The target is a winged helix-turn-helix domain-containing protein from Guyparkeria.

Target sequence: MQGPETRRQHSTAQAQGRSAEAQRARVLAHLRQHHRLTTIEARERLNVLHPAGRVFELRARGHRIETLWRTERDAAGNPHHVAEYVLMPGVAEVSQ

Starting binder sequence: MKKETKELLRKEVTELSDEYEEREEEVYDLYQEEVKKNGESEDAKRIYKILDIMQFAGEKMFDEFSKELKEIDKLPND

Predicted starting complex, target first:
């Protein structure tokens, strides 16, 4: 059932600190410290390409995260339509 | 709704998210490869535009899935 492509992808992600668990931890830590995280910040500062998936998983784990839709510039100054994720005060079930 | 159905719906959305991430990673790898060879070329910009579209569409889609799955979780189990 496990193919070489799947194993290679997992190994690469963990070697670069890209496992889903590691990414969720970075996203949650950023949100706890700064309260907000945009798609651009996730990509450029946290090395998280799929913040939508990490936020989906964090929401499933009880974290109260709201989405705002914004335009933000990347490091090169180009504008992008992005999500801004905002951690709301509330009960979280499990840290991840 | 049956508890098992709720679980299957969450499983399907979770699997879609994982596949979506893989697709985004492949496009991002193409961008990085182009930049490594030719810098921020016109091709690099076109590839990055595809990634931008994928990321924004994905963010909207999974935000909506989160809302609906939350409402489904509130339904009584059959």
């Amino acid at each position: 059932m496990q193919g070489p492509e799947t194993r290679r992808q997992h190994s690469t992600a963990q070697a670069q600190g890209r496992s889903a668990e590691a990414q969720r931890a970075r996203v949650l830590a950023h949100l706890r410290q700064h309260h907000r995280l945009t798609t651009i910040e996730a990509r450029e500062r946290l090395n998280v390409l799929h913040p939508a998936g990490r936020v989906f998983e964090l929401r499933a784990r009880g974290h109260r995260i709201e989405t705002l839709w914004r335009t933000e510039r990347d490091a090169a100054g180009n504008p992008h339509h992005v999500a801004e994720y905002v951690l709301m005060p509330g009960v979280a079930e499990v840290s991840q | 709704m049956k508890k098992e159905t709720k679980e299957l719906l969450r499983k399907e959305v979770t699997e879609l998210s994982d596949e979506y991430e893989e697709r985004e990673e492949e496009v991002y790898d193409l961008y990085q490869e182009e930049v490594k060879k030719n810098g921020e070329s016109e091709d690099a910009k076109r590839i990055y535009k595809i990634l931008d579209i994928m990321q924004f569409a994905g963010e909207k889609m999974f935000d909506e899935f989160s809302k609906e799955l939350k409402e489904i979780d509130k339904l009584p189990n059959d």

Every structure and binding effect described here is a computed prediction, not a measurement.

In the starting design, the first template for replacements, L69 of the binder's second helix rests against target F56. What does L69I do?

Prediction: It is predicted to weaken binding. I69 still meets target F56, and binder R10 now does too, so the contacts do not explain the loss. Isoleucine branches nearer the backbone and may fit less comfortably.

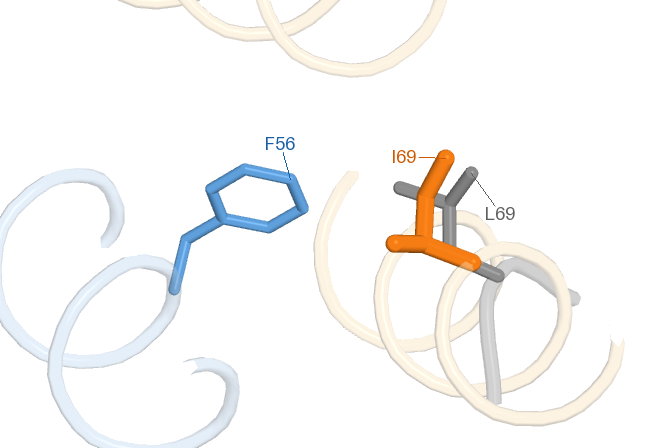
L69I beside target F56, with the old side chain gray, the new one orange and the target blue. Dashes in these pictures mark polar contacts in a single prediction; a bond that most other predictions lack is treated as absent in the text.

In the second helix, binder E59 hydrogen-bonds to target T39 and the A83 backbone, D63 pairs with target R59, and L69 touches target F56. How does E59I/D63E/L69Y fare?

Prediction: Weaker binding is expected, and the template stays. E63 and Y69 keep the old partners, but I59 cannot make glutamate's hydrogen bonds, and binder S17 trades target H50 for R54. The lost bonds may matter, though no replacement is tested alone.

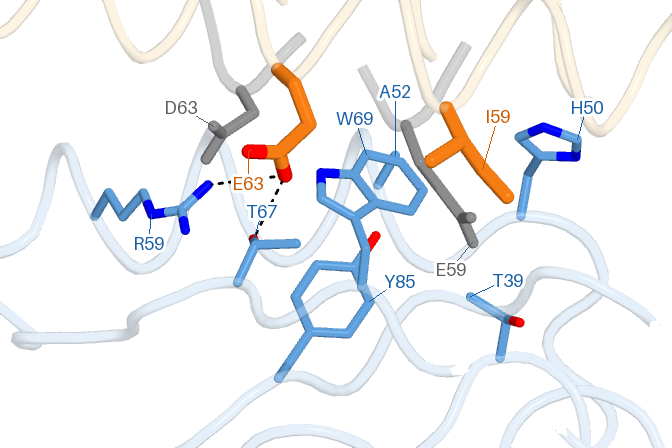
E59I and D63E among target T39, A52, R59, T67 and W69.

Binder F56 lies against target W69, H81 and V82. Further along the second helix, E59 bonds to target T39 and A83, and S66 grazes target F56 and R59. What follows from F56K/E59D/S66T?

Prediction: The set is predicted to weaken binding greatly, and no reliable complex emerges. Putting a charge in place of a ring that covers a largely nonpolar patch is one plausible cause.

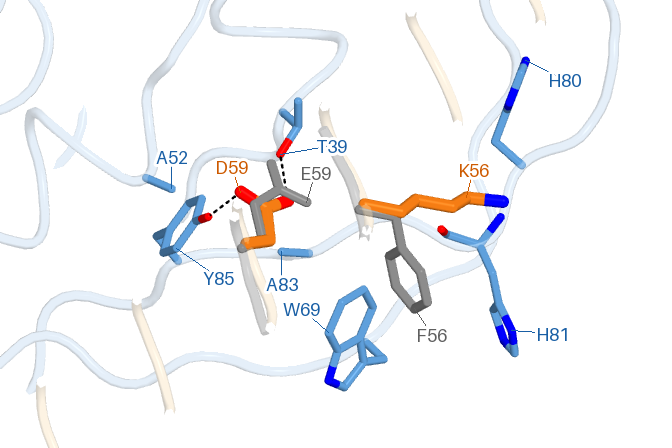
E59D and F56K near target T39, W69, H81 and A83.

E22, in the binder's first helix, has no consistent partner on the target. What is the effect of E22L?

Prediction: Computed binding is essentially unchanged, so E22 stays. Leucine finds no lasting contact either, which probably explains the indifference.

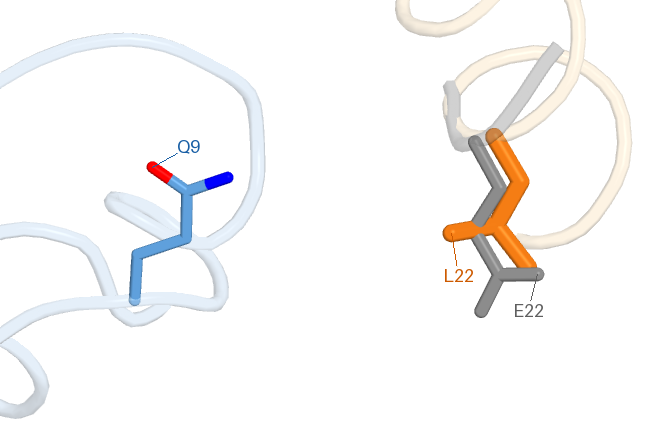
E22L with target Q9.

Binder F56 and K60 both touch target W69, while F62, also in the second helix, sits against target H50 and A52. What happens with F56V/K60R/F62E?

Prediction: Binding is predicted to weaken sharply, and the binder cannot be placed with confidence. Removing two aromatic rings may strip away too much nonpolar surface, but the separate effects are unknown.

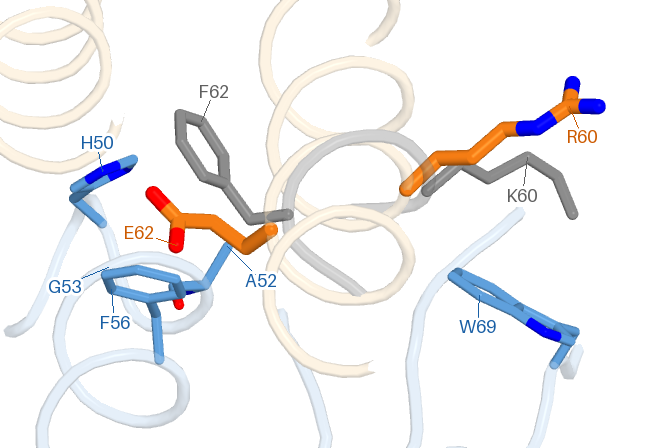
F62E and K60R, laid onto the template's pose, near target H50, A52 and W69.

R10, in the binder's first helix, only brushes target F56 and A60. How does R10Y compare?

Prediction: This replacement is predicted to strengthen binding, and the design becomes the template. Y10 settles against both target residues. Its ring likely suits their nonpolar surfaces better than a flexible, charged arginine does.

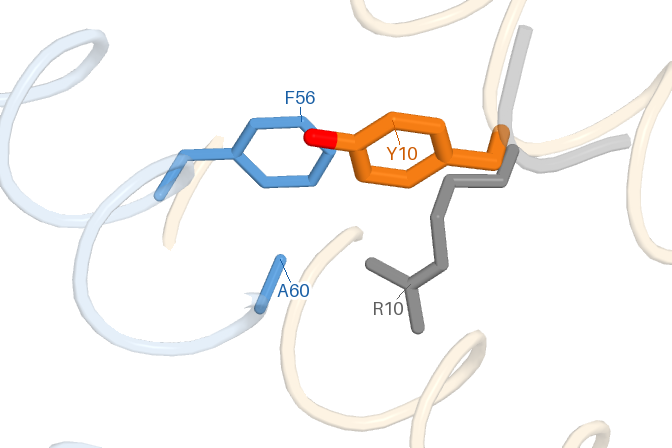
R10Y beside target F56 and A60.

In the first helix, binder V13 touches target F56, and E24 touches target L49 and hydrogen-bonds to H50. Binder K60 lies on target W69. What does V13F/E24F/K60V do?

Prediction: Modelled binding stays about level, and the template is kept. F13 meets target F56, F24 meets target L49 and H50, and V60 hardly reaches target W69. Binder Y10 loses target F56, while binder S17 shifts from target H50 to G53, F56 and E57. Gains and losses may cancel.

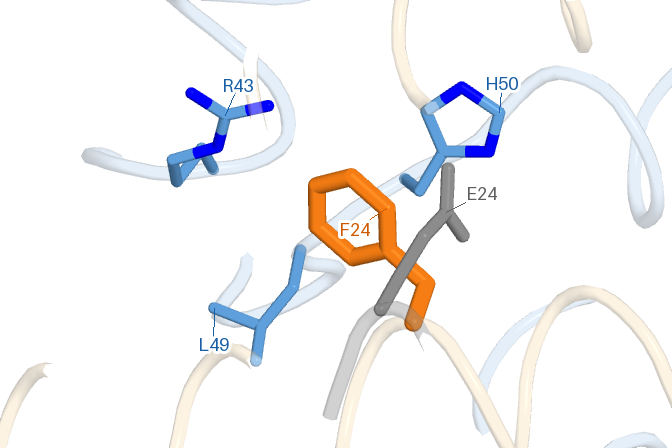
E24F near target R43, L49 and H50.

Binder Y28, in the first helix, leans on target L49, and binder E59 sits among target T39, A52, W69 and A83. What comes of Y28W/E59Y?

Prediction: The pair is predicted to weaken binding substantially. W28 adds contact with target R43 and Y59 with target P51, but the hydrogen bonds to target T39 and A83 disappear. Two larger rings may be hard to accommodate together; neither can be blamed individually.

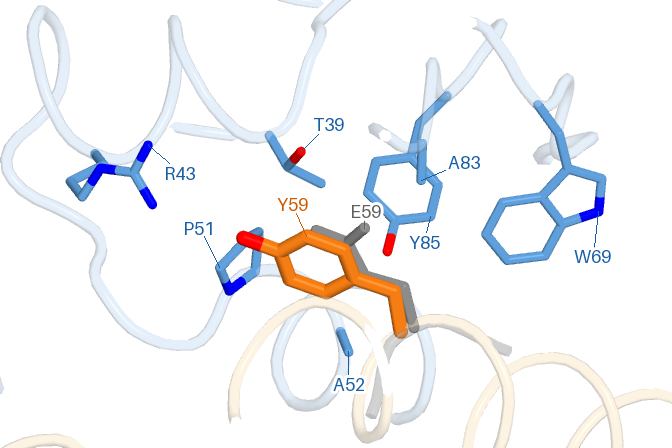
E59Y among target T39, P51, A52, W69 and A83.

Binder F62 contacts target H50 and A52, and binder S66 skims target F56 and R59. How does F62D/S66T turn out?

Prediction: Much weaker binding is expected, with no dependable bound arrangement. Aspartate may be costly to shield from water where phenylalanine sat, although S66T could contribute.

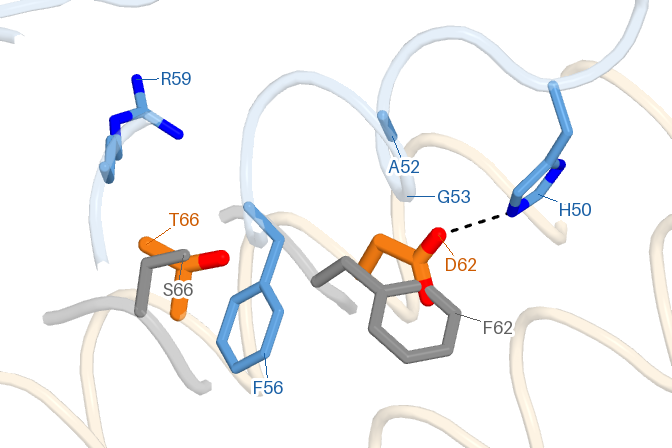
F62D and S66T near target H50, A52, F56 and R59.

Binder V13 touches target F56. Binder E21, in the first helix, forms a salt bridge with target R54, as binder D63 does with target R59. What about V13K/E21G/D63N?

Prediction: These replacements are predicted to weaken binding severely, leaving the binder's position uncertain. Likely contributors are the removal of both acidic partners, a charge beside target F56, and glycine's tendency to loosen a helix.

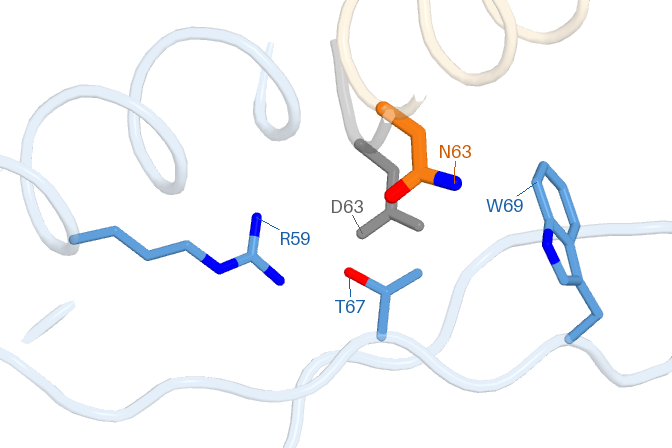
D63N beside target R59, T67 and W69.

D52, in the binder's second helix, both hydrogen-bonds to target H80 and rests against it. What does D52N change?

Prediction: It is predicted to weaken binding, so D52 remains. Asparagine keeps the hydrogen bond but loses the close packing. Since the two side chains are similar in size, aspartate's charge may be what helps beside the histidine.

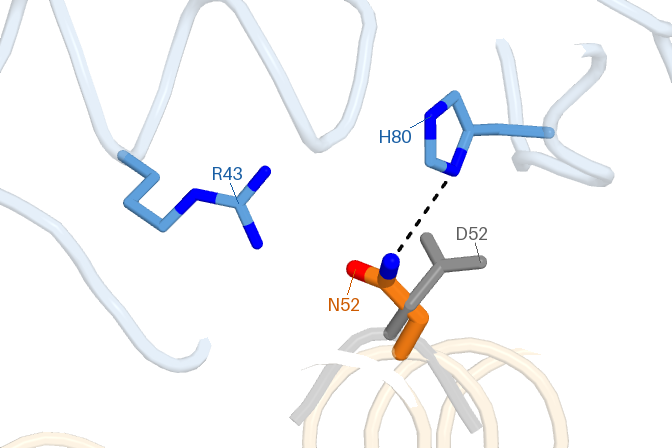
D52N with target R43 and H80.

Binder S17, in the first helix, hydrogen-bonds to target H50, and binder E59 to target T39 and A83. What is the result of S17M/E59Y?

Prediction: Together they are predicted to strengthen binding, and both join Y10 in the template. M17 lies across target G53, F56 and E57, and Y59 contacts target T39, A52, W69, V82 and A83. Binder E25 gains a hydrogen bond to target H50, and binder D18 is no longer near the like-charged target E57, though binder Y20 and E24 lose some packing. Broader nonpolar contact and less repulsion may explain the gain. E59Y also appears in the unfavorable Y28W design, so the accompanying replacement seems to matter.

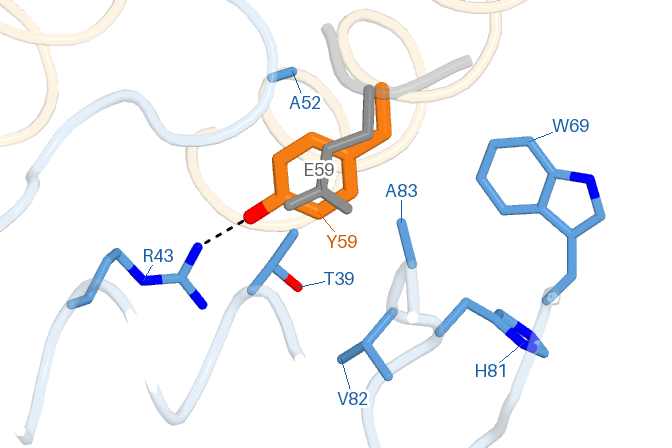
E59Y among target T39, A52, W69, V82 and A83.

In this template, binder F62 makes only glancing contact with target F56. How does F62R fare?

Prediction: A large weakening of binding is predicted. R62 reaches target A52, but binder M17 loses target G53 and E57, and binder Y59 loses target V82. A long, charged side chain probably fits poorly beside the small, nonpolar alanine.

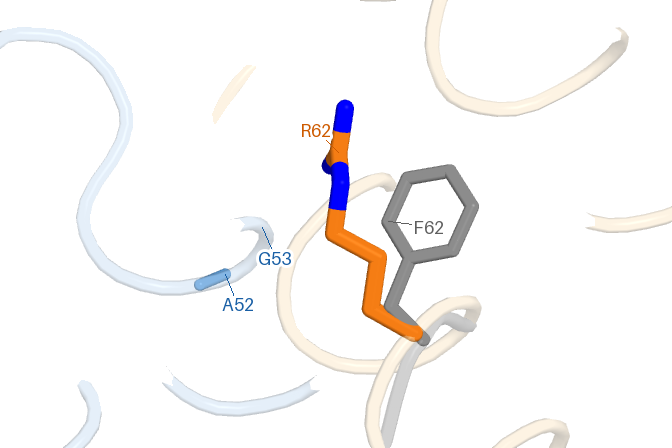
F62R beside target A52 and G53.

Binder E25, in the first helix, and binder D52 each touch and hydrogen-bond to a target histidine, H50 and H80 respectively. What does E25Q/D52E do?

Prediction: Binding is expected to weaken markedly. Both hydrogen bonds survive and binder Y28 regains target L49, but Q25 no longer nestles against target H50, and binder Y59 loses target V82. These modest shifts do not readily account for so large an effect.

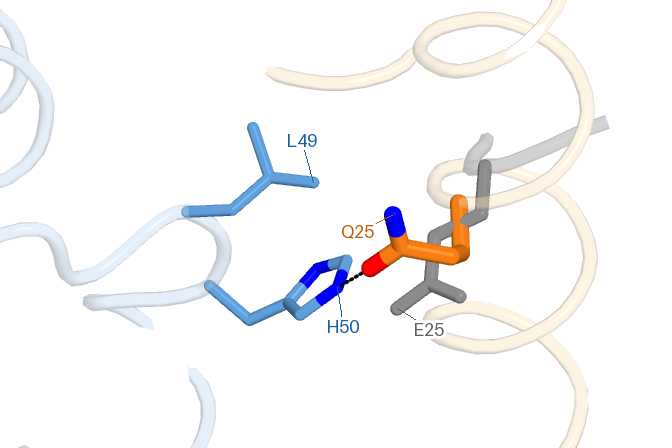
E25Q near target L49 and H50.

Binder E24 touches target H50, binder K60 touches target W69, and binder D63 engages target R59, T67 and W69. What happens with E24Q/K60R/D63S?

Prediction: The combination is predicted to weaken binding greatly and gives no trustworthy complex. Serine cannot form the salt bridge to target R59, a plausible cause that is not separated from the other replacements.

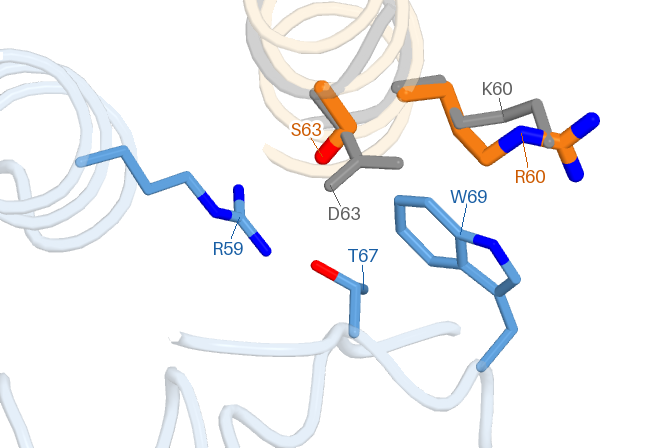
D63S and K60R, laid onto the template's pose, with target R59, T67 and W69.

Binder E21 lies against target H50 and pairs with R54, while binder K60 rests on target W69. How does E21D/K60L compare?

Prediction: Computed binding is far weaker, and how the chains meet is unresolved. Aspartate keeps the charge but may be too short to reach target R54, or leucine may suit target W69 less well than lysine does.

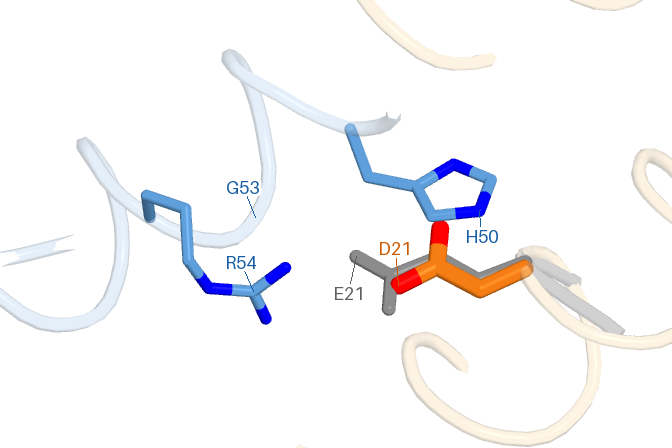
E21D, laid onto the template's pose, near target H50, G53 and R54.

In the binder's second helix, Q55 just reaches target R43, F62 grazes target F56, and K74 has no regular target contact. What follows from Q55W/F62A/K74A?

Prediction: The set is predicted to strengthen binding and is carried forward. W55 lies against target R43, A62 meets target A52, and binder Y59 gains a hydrogen bond to target T39 while leaving A52. Binder M17 loses target G53 and E57. Tryptophan's broad ring may pair well with the arginine, and alanine may let the helix settle closer, but the credit cannot be divided.

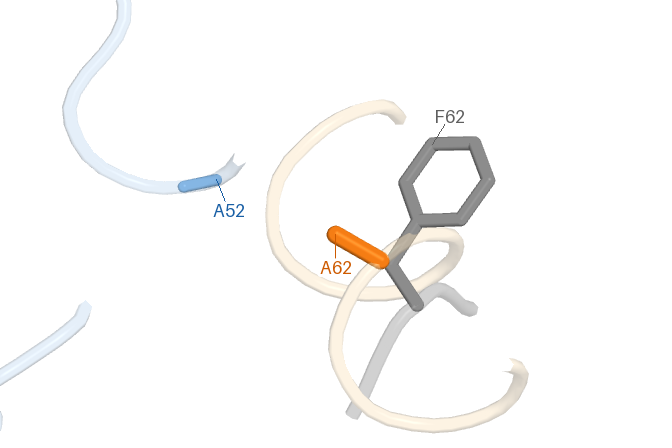
F62A beside target A52.

This last design is the best overall. Its replacements, R10Y/S17M/Q55W/E59Y/F62A/K74A, are predicted to strengthen binding greatly over the start, and its interface is modelled with confidence.

Final binder sequence: MKKETKELLYKEVTELMDEYEEREEEVYDLYQEEVKKNGESEDAKRIYKILDIMWFAGYKMADEFSKELKEIDALPND

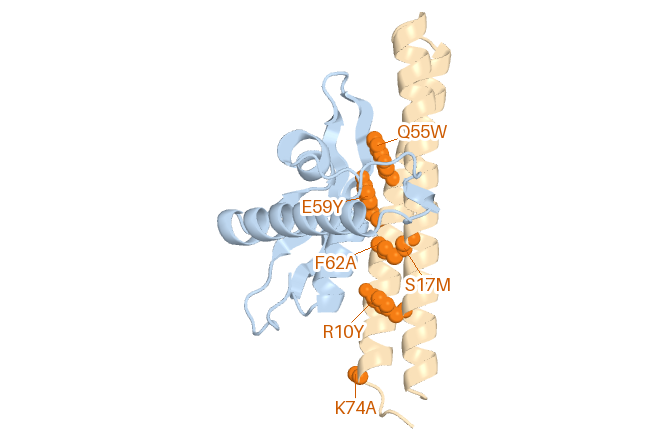
The final complex, with the target pale blue, the binder pale orange and side chains that differ from the start as orange spheres.

The predictions favor a binder that surrounds target F56 with aromatic and nonpolar side chains: Y10, V13, M17 and L69. Single replacements support tyrosine over arginine at 10 and leucine over isoleucine at 69. They also favor rings along the second helix, though these are tested only in combinations: binder W55 on target R43, binder F56 on target W69 and H81, and binder Y59 among target T39, R43, W69, V82 and A83. Binder position 62 appears to want an uncharged side chain near target A52, and alanine is enough.

Around these, the favored design keeps acidic side chains: binder E21 for target R54, D63 for target R59, D52 for target H80, and E24 and E25 for target H50. Binder E22 also pairs with target R8 in the final model, and binder K60 stays on target W69. The predictions disfavor neutralizing binder D52 or placing arginine at 62. Less directly, they argue against an acid at 62, removing the ring at binder position 56, or changing the charge or length of binder E21 and D63.